Target sequence: MSDALDVGSTAATADKGMYRQLLEEKIAEARLQIDRLTADIHEATLAAHDIPADDEHDPEGSTLTLERAREVALLDGTEKSLAELLEAEDRLEKGTYGTCENCGREIPRERLEVRPEARFCVQCASARRR

Starting nanobody sequence: DVQLQASGGGSVQAGGSLRLSCVASQNISNAALVGWYRQVPGSQRERVALIAGESPLYAGSVEGRFTISRDNAKNSIYLQMNNLKPEDSAVYYCRALSRSDYWGQGTQVTVSS

Co-folded model of the target and the binder:
């Protein structure tokens, strides 16, 4: 008992439950958003087919065309976000969560509380965007 | 780790049908999302069909012609492709988003006019 569970591991162990819950909440939100977006895109597609005879679509600006394109773009972003969240959950289970994949330093707790899917510290993330 | 093996591609005349299969090396019943994507050389990969919620989603260009399904007992994902057109020619990739983002190796579909 004198080496008290390896203090460095203790901090990571104490936070693991919090990060798992946060990731699970965000995963559930992303899954719900995908479900809503897929239903909305499907309904918009059906509506376009149900009004064929009286609507000579102007190629310059159908509102339905723009709405579907926006919803498809949101779906693409949500799919990517979900993939990042699931990969973070996998890192948490494997014990590699919270280490910057570029510099090897710990990613600060406050960054992970906002962006639990983060793979890089703020400095390395900024450098990679340049 | 999960490996996805896609198969069922081939050459077919326009109007024909093909059924793509994708078999996972491990259980994927808990996957958050499964789907089929396609890519023509030089273009970005595009979503063809997706299952993530109760209703499957299809690209507008394949709506009514393609059907995605999954068989969790066989760890498999399928794409039934009917009334195929030359513009459907592409490499088709299956995807399962589970503990990680897994992709199949691709299967070629070629539709001749």
């Amino acid at each position: 008992m004198s080496d008290a569970l390896d203090v460095g591991s203790t901090a990571a162990t104490a936070d693991k439950g919090m990060y798992r819950q946060l990731l699970e909440e965000k995963i559930a939100e992303a899954r719900l958003q995908i479900d809503r977006l897929t239903a909305d895109i499907h309904e918009a597609t059906l509506a376009a087919h149900d009004i064929p005879a009286d609507d000579e679509h102007d190629p310059e600006g159908s509102t339905l065309t723009l709405e579907r394109a926006r919803e498809v773009a949101l779906l693409d972003g949500t799919e990517k976000s979900l993939a990042e969240l699931l990969e973070a959950e996998d890192r948490l289970e494997k014990g590699t969560y919270g280490t910057c994949e570029n510099c090897g330093r710990e990613i600060p707790r406050e960054r992970l509380e906002v962006r639990p899917e983060a793979r890089f510290c703020v400095q390395c993330a900024s450098a990679r965007r340049r | 780790d999960v490996q996805l093996q896609a198969s069922g591609g081939g050459s077919v005349q326009a109007g024909g049908s093909l059924r793509l299969s994708c078999v996972a090396s491990q259980n994927i019943s808990n996957a958050a999302l499964v789907g089929w994507y396609r890519q023509v050389p030089g273009s970005q990969r595009e979503r063809v069909a997706l299952i993530a919620g109760e209703s499957p989603l299809y690209a507008g260009s394949v709506e009514g012609r393609f059907t995605i399904s999954r068989d969790n007992a066989k760890n498999s994902i399928y794409l039934q492709m009917n009334n195929l057109k030359p513009e459907d020619s592409a490499v088709y990739y299956c995807r399962a988003l589970s503990r990680s983002d897994y992709w199949g190796q691709g299967t070629q579909v070629t539709v001749s006019s």

The target was DksA, an RNA polymerase-binding transcription factor from Micrococcaceae. Residues are numbered sequentially along each chain, without an antibody numbering scheme. All structures and binding outcomes here came from computation, and none was measured.

The site lay on two helical stretches of DksA, roughly Arg31 to Thr45 and Arg68 to Glu87, mixing hydrophobic and charged side chains. At the start, target Glu79 formed salt bridges with the nanobody's Arg47 and Arg95, took a hydrogen bond from Tyr37 and touched Leu33. The nanobody's Leu97 rested on target Leu82, Ala83 and Leu86, and its Leu57 on target Thr38 and Ile41. Each candidate was made from the best design so far, the incumbent, and compared with it.

## Candidate 1: positions 50 and 57

Mutating Leu50 to Phe and Leu57 to Tyr, both in CDR2, gave a predicted loss. Leu50 had only grazed target Thr38, Leu75 and Glu79, while Leu57 had packed against Thr38 and Ile41. Two aromatic rings may have been too bulky here, but the model could not place the candidate reliably, so its contacts were unknown.

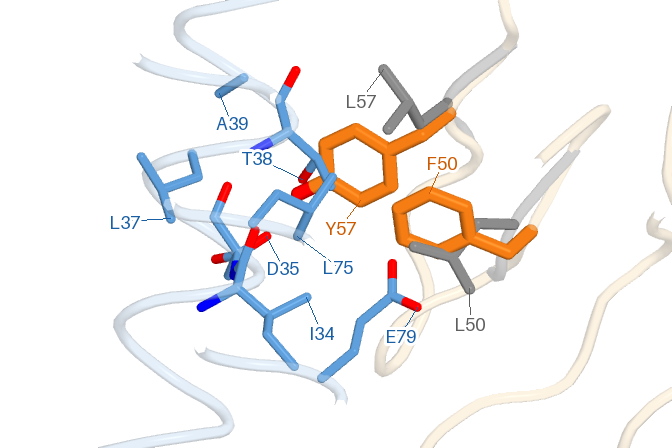
Leu50 to Phe and Leu57 to Tyr overlaid on the earlier pose near target Thr38, Leu75 and Glu79, with old side chains gray, new ones orange and target residues blue. In every panel, a dashed line is a polar contact in that particular model; a bond that most other predictions lack is treated as absent in the text.

## Candidate 2: positions 100 and 101

With Ser100 to Lys and Asp101 to Tyr in CDR3, the nanobody was predicted to bind more weakly. Asp101 had touched target Ala83 and sat near the like charge of Glu87, which Ser100 brushed. Removing an acid and adding a base looked favorable on charge alone, but no dependable pose emerged to explain the loss.

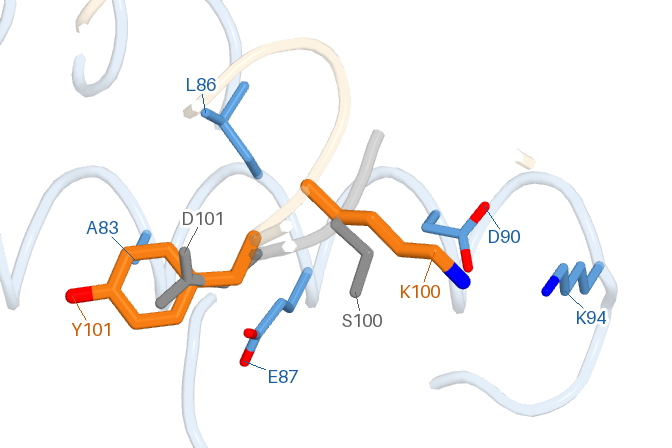
Ser100 to Lys and Asp101 to Tyr, with target Ala83, Glu87 and Asp90.

## Candidate 3: positions 100 and 101 again

Ser100 to Phe with Asp101 to Leu was expected to hurt. This pair also removed the acid near target Glu87, and again the placement was uncertain. Both candidates had enlarged position 100 and made 101 more hydrophobic, either of which may have suited this charged edge poorly.

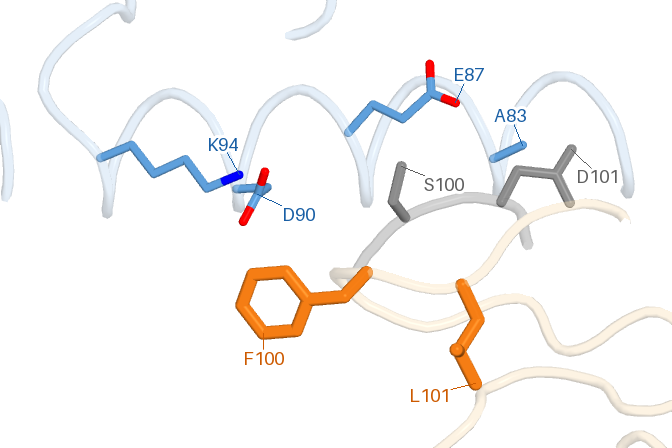
Ser100 to Phe and Asp101 to Leu overlaid on the earlier pose, near target Ala83, Glu87 and Asp90.

## Candidate 4: positions 50 and 97

Leu50 to Glu and Leu97 to Asp produced a large predicted loss. No trustworthy complex came back, but the old contacts suggested two problems. Asp97 would put a charge against the hydrophobic patch of target Leu82, Ala83 and Leu86, and Glu50 would bring an acid toward target Glu79.

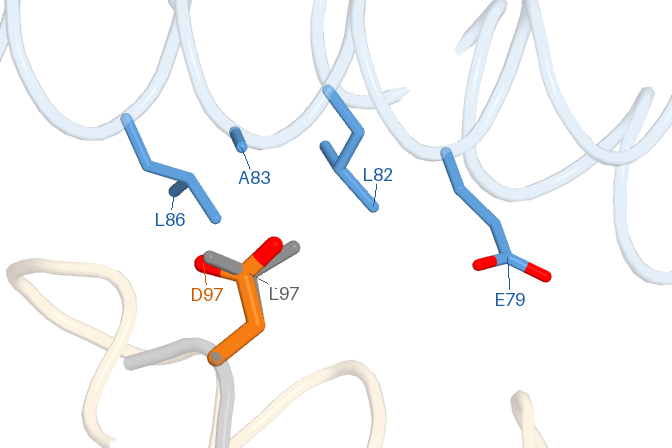
Leu97 to Asp overlaid on the earlier pose, beside target Leu82, Ala83 and Leu86.

## Candidate 5: positions 50 and 95

After Leu50 to Ile and Arg95 to Leu, the design was far less likely to bind, by the model. Arg95 in CDR3 had formed a salt bridge with target Glu79, which leucine cannot do. That seemed a likelier cause than the conservative swap at 50, though the pose was unresolved and neither mutation was tested alone.

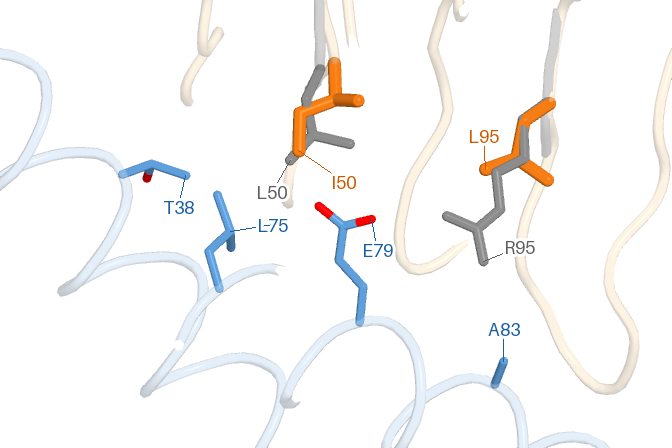
Leu50 to Ile and Arg95 to Leu overlaid on the earlier pose, near target Leu75 and Glu79.

## Candidate 6: positions 33 and 97

Leu33 to Trp in CDR1, paired with Leu97 to Val, was expected to make a much weaker binder. Leu33 had lain against target Glu79, where tryptophan might crowd the polar contacts. The shorter valine might not span target Leu82, Ala83 and Leu86. Without a reliable pose, both explanations remained guesses.

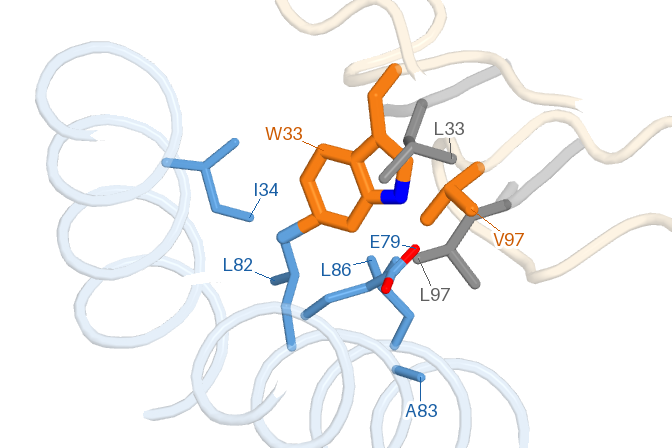
Leu33 to Trp and Leu97 to Val, with target Ile34, Glu79, Leu82 and Leu86.

## Candidate 7: positions 53 and 100

Gly53 to Asn and Ser100 to Gly brought a predicted gain, and this candidate became the incumbent. Gly53 in CDR2 had scarcely reached target Asp35, whereas asparagine packed against it, offering a polar group without repelling the acid. Position 100 stayed marginal, brushing target Leu86 instead of Glu87. The new contact was a plausible cause, though glycine's flexibility may also have mattered.

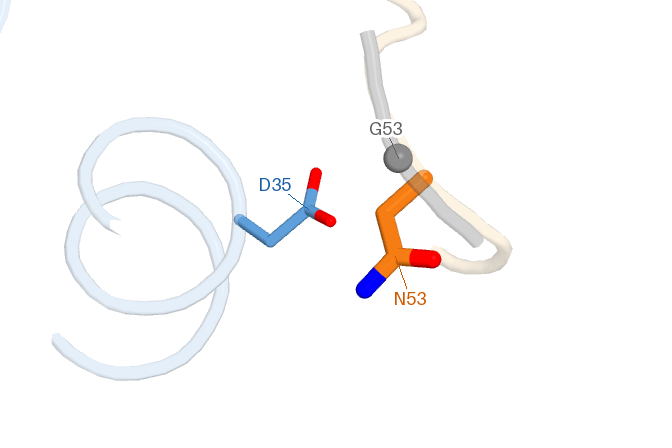
Gly53 to Asn, beside target Asp35.

## Candidate 8: positions 33 and 50

Leu33 to Gly together with Leu50 to Ile was expected to hurt badly. Gly33 kept only a trace of the contact with target Glu79, and Ile50 merely skimmed Leu75. The nanobody's Ala32 picked up target Leu82, but its Leu97 came off both Leu82 and Leu86. Removing the side chain at 33 may have loosened packing beyond its own position.

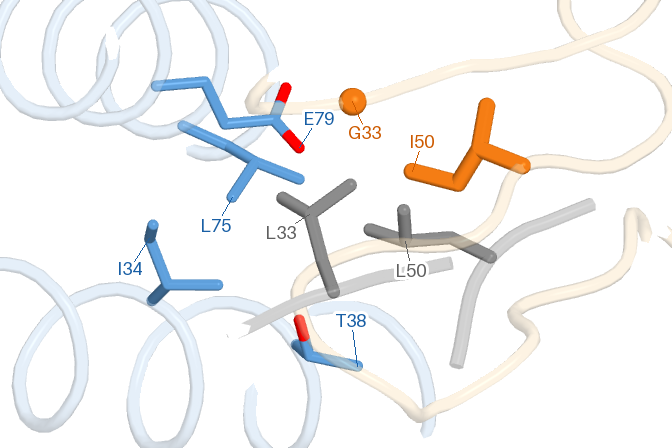
Leu33 to Gly and Leu50 to Ile, with target Ile34, Leu75 and Glu79.

## Candidate 9: positions 52 and 98

The candidate carrying Ala52 to Gln and Ser98 to Asp was predicted to bind more tightly and took over as incumbent. Ala52 had hardly touched target Ile34 and Asp35. Glutamine, whose amide both donates and accepts hydrogen bonds, bonded to Asp35 and to the backbone and side chain of target Arg31, while packing on Arg31 and Ile34.

Position 98 traded a faint contact with target Leu86 for a hydrogen bond from its own backbone to target Arg31. The backbones of the nanobody's Ala31 and Leu97 bonded to that arginine too, and its Leu33 shifted from target Glu79 to Ile34. This network probably underlay the gain, with the credit undivided between the mutations.

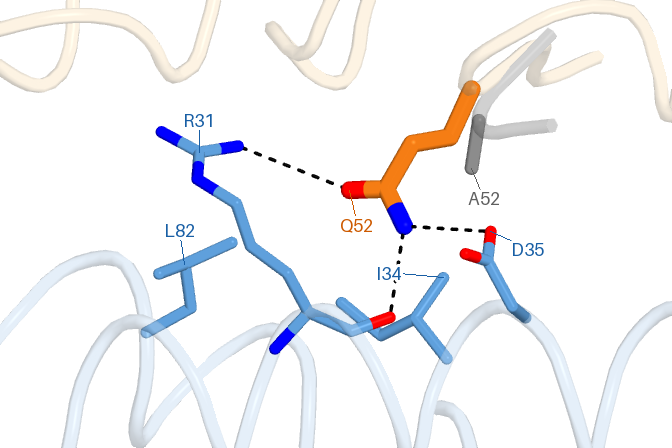
Ala52 to Gln, with target Arg31, Ile34 and Asp35.

## Candidate 10: positions 55 and 95

Ser55 to Tyr and Arg95 to Ile led to a steep predicted loss. Ser55 in CDR2 had only grazed target Thr38, while Arg95 had paired with Glu79. The model settled on no firm pose, but a second large loss involving a hydrophobic residue at 95 suggested that the salt bridge mattered.

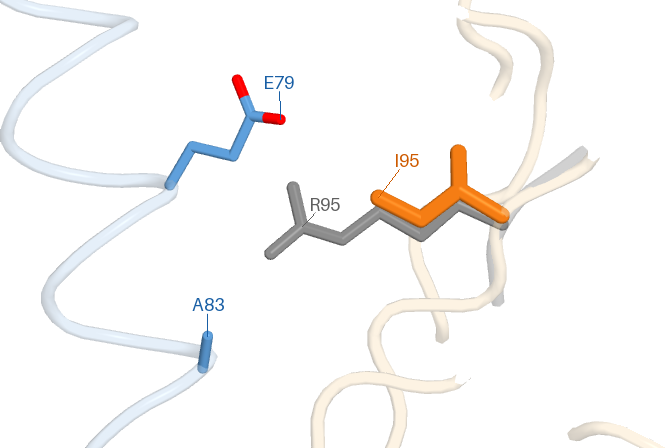
Arg95 to Ile overlaid on the earlier pose, near target Glu79 and Ala83.

## Candidate 11: positions 59 and 98

With Ala59 to Pro and Asp98 to Asn, the nanobody was predicted to bind far more weakly. Position 59 in CDR2, previously without a steady contact, now touched target Thr38, and the nanobody's Arg99 gained a salt bridge to target Glu93. However, Asn98 only brushed target Leu86, and positions 31, 52, 97 and 98 each lost a hydrogen bond to target Arg31. The acid at 98 may have helped hold that arginine in place, or the proline may have shifted the pose.

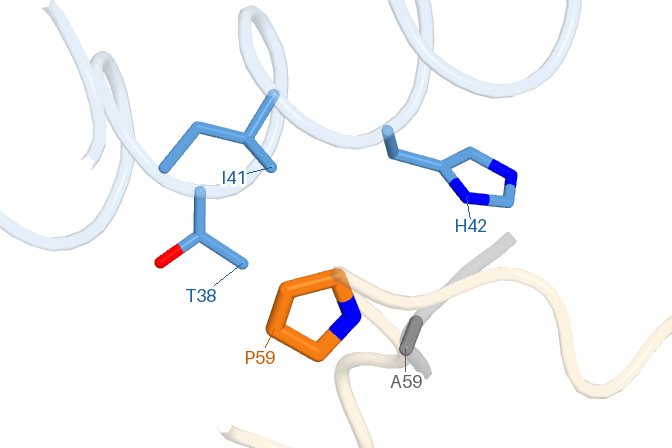
Ala59 to Pro, with the old binder overlaid on the new pose, near target Thr38, Ile41 and His42.

## Candidate 12: positions 98 and 99

Asp98 to Leu and Arg99 to Lys were together expected to hurt. Lys99 packed on target Asp90, which Arg99 had by now only skimmed. Leu98 gave up the backbone bond to target Arg31, the nanobody's Ala31 and Gln52 each lost a bond to it, and Leu33 left target Ile34. Both candidates that replaced Asp98 had thus thinned the same network.

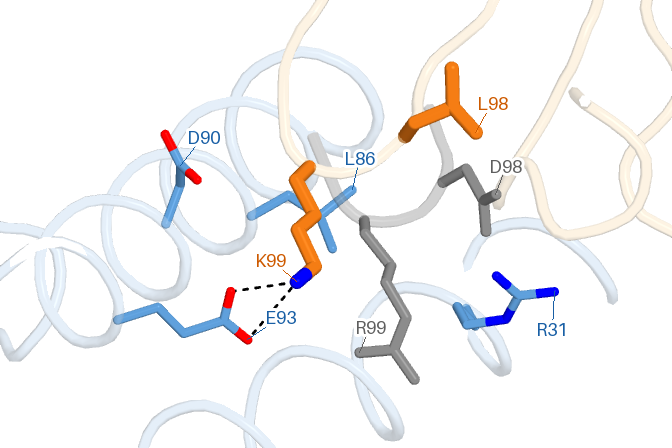
Asp98 to Leu and Arg99 to Lys, with target Arg31, Leu86 and Asp90.

## Candidate 13: positions 55 and 99

Ser55 to Lys plus Arg99 to Gly left the design much less likely to bind, by the model. Ser55 had made only slight contact with target Thr38, and Arg99 with Leu86 and Asp90. Those contacts did not explain so large a loss, and no reliable new pose was available.

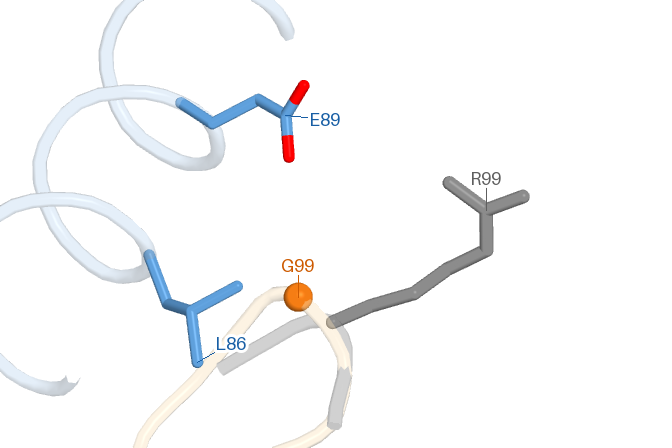
Arg99 to Gly overlaid on the earlier pose, near target Leu86 and Glu89.

## Candidate 14: positions 58 and 101

Tyr58 to Val and Asp101 to Asn yielded a predicted gain, making this the new incumbent. Position 58 in CDR2 had no steady target contact before or after. Asn101 kept the packing on target Ala83 and Glu87, and its side chain now hydrogen-bonded to Glu87, where Asp101 had used its backbone. Unlike the earlier tyrosine and leucine, asparagine removed the charge while keeping aspartate's size and polarity. That may have outweighed the loss of Gln52's bond to the side chain of target Arg31, though Val58 could have contributed indirectly.

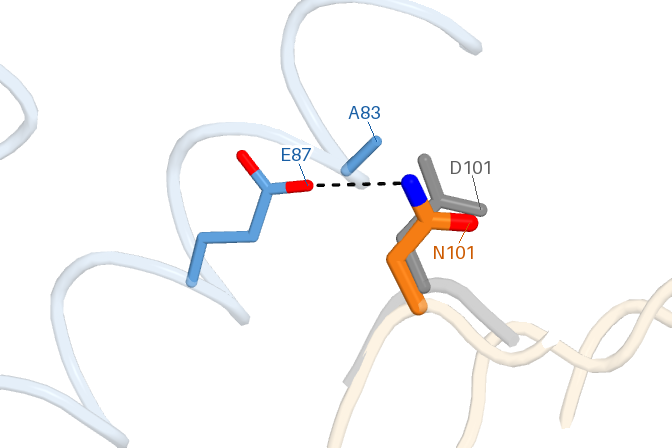
Asp101 to Asn, beside target Ala83 and Glu87.

## Candidate 15: positions 31 and 99

Ala31 to Val in CDR1, with Arg99 to Lys, left predicted binding essentially unchanged, and the incumbent stayed. Val31 kept the bond to target Arg31, which ran through the nanobody's backbone, and Lys99 grazed target Leu86 as arginine had. This apparent tolerance of Lys99 pointed to Leu98 as the likelier problem in candidate 12.

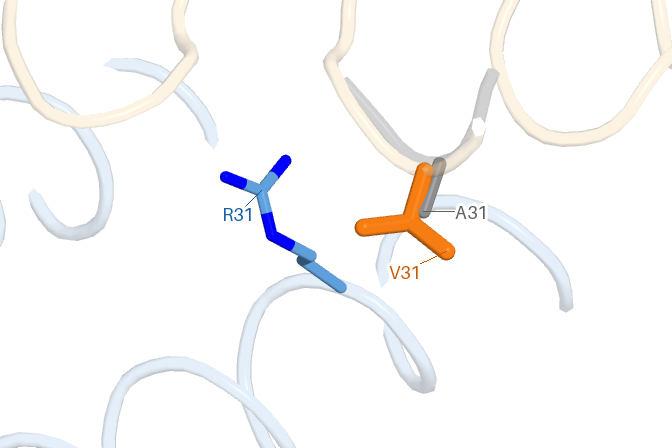
Nanobody Ala31 to Val, beside target Arg31.

## Candidate 16: positions 52 and 97

Gln52 to Thr and Leu97 to Ile were expected to give a weaker binder. The shorter Thr52 packed on target Ile34 and Thr38 but lost glutamine's bonds to Arg31 and Asp35. Ile97 held only target Leu82, losing Ala83, Leu86 and the backbone bond to Arg31. The nanobody's Ala31 and Asn53 also lost their bonds to target Arg31 and Asp35 respectively, and new CDR1 contacts apparently did not compensate.

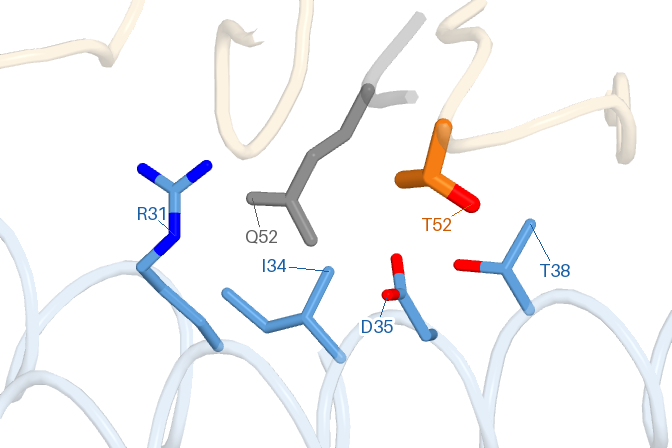
Gln52 to Thr, with target Arg31, Ile34, Asp35 and Thr38.

## What the predictions favored

The best design overall was candidate 14, predicted with a confident interface to bind far better than the start. It carried Ala52 to Gln, Gly53 to Asn, Tyr58 to Val, Ser98 to Asp, Ser100 to Gly and Asp101 to Asn.

Final nanobody sequence: DVQLQASGGGSVQAGGSLRLSCVASQNISNAALVGWYRQVPGSQRERVALIQNESPLVAGSVEGRFTISRDNAKNSIYLQMNNLKPEDSAVYYCRALDRGNYWGQGTQVTVSS

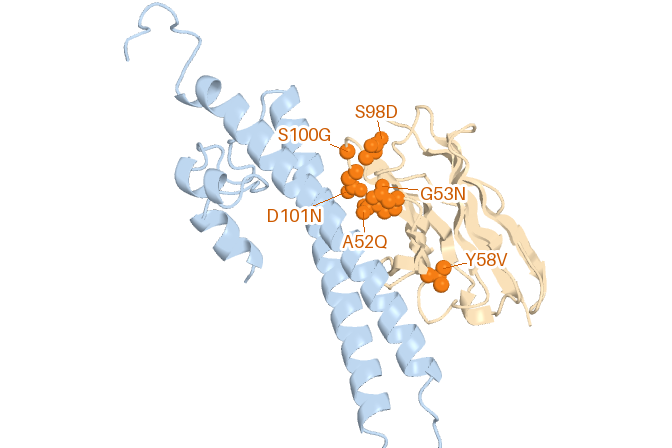
The final complex, with the target pale blue, the binder pale orange and side chains that differ from the start as orange spheres.

Since mutations came in pairs, each position's preference remained an inference. The predictions favored keeping positive charge around target Glu79, supplied by the nanobody's Arg47 and Arg95 and supported by Tyr37, with Arg47 also pairing with target Asp76. They favored leucine on the hydrophobic patches: nanobody Leu97 on target Leu82, Ala83 and Leu86, Leu33 on Ile34, and Leu57 on Ile41.

At the polar edges they favored neutral amides, with nanobody Gln52 bridging target Arg31 and Asp35, Asn53 on Asp35, and Asn101 on Glu87. Nanobody Asp98 accompanied a set of backbone bonds that held target Arg31. The changes to avoid, by the model, were hydrophobic residues at 95, charged or beta-branched ones at 97, much larger or smaller ones at 33, replacements for Asp98, and bulky pairs at 100 and 101.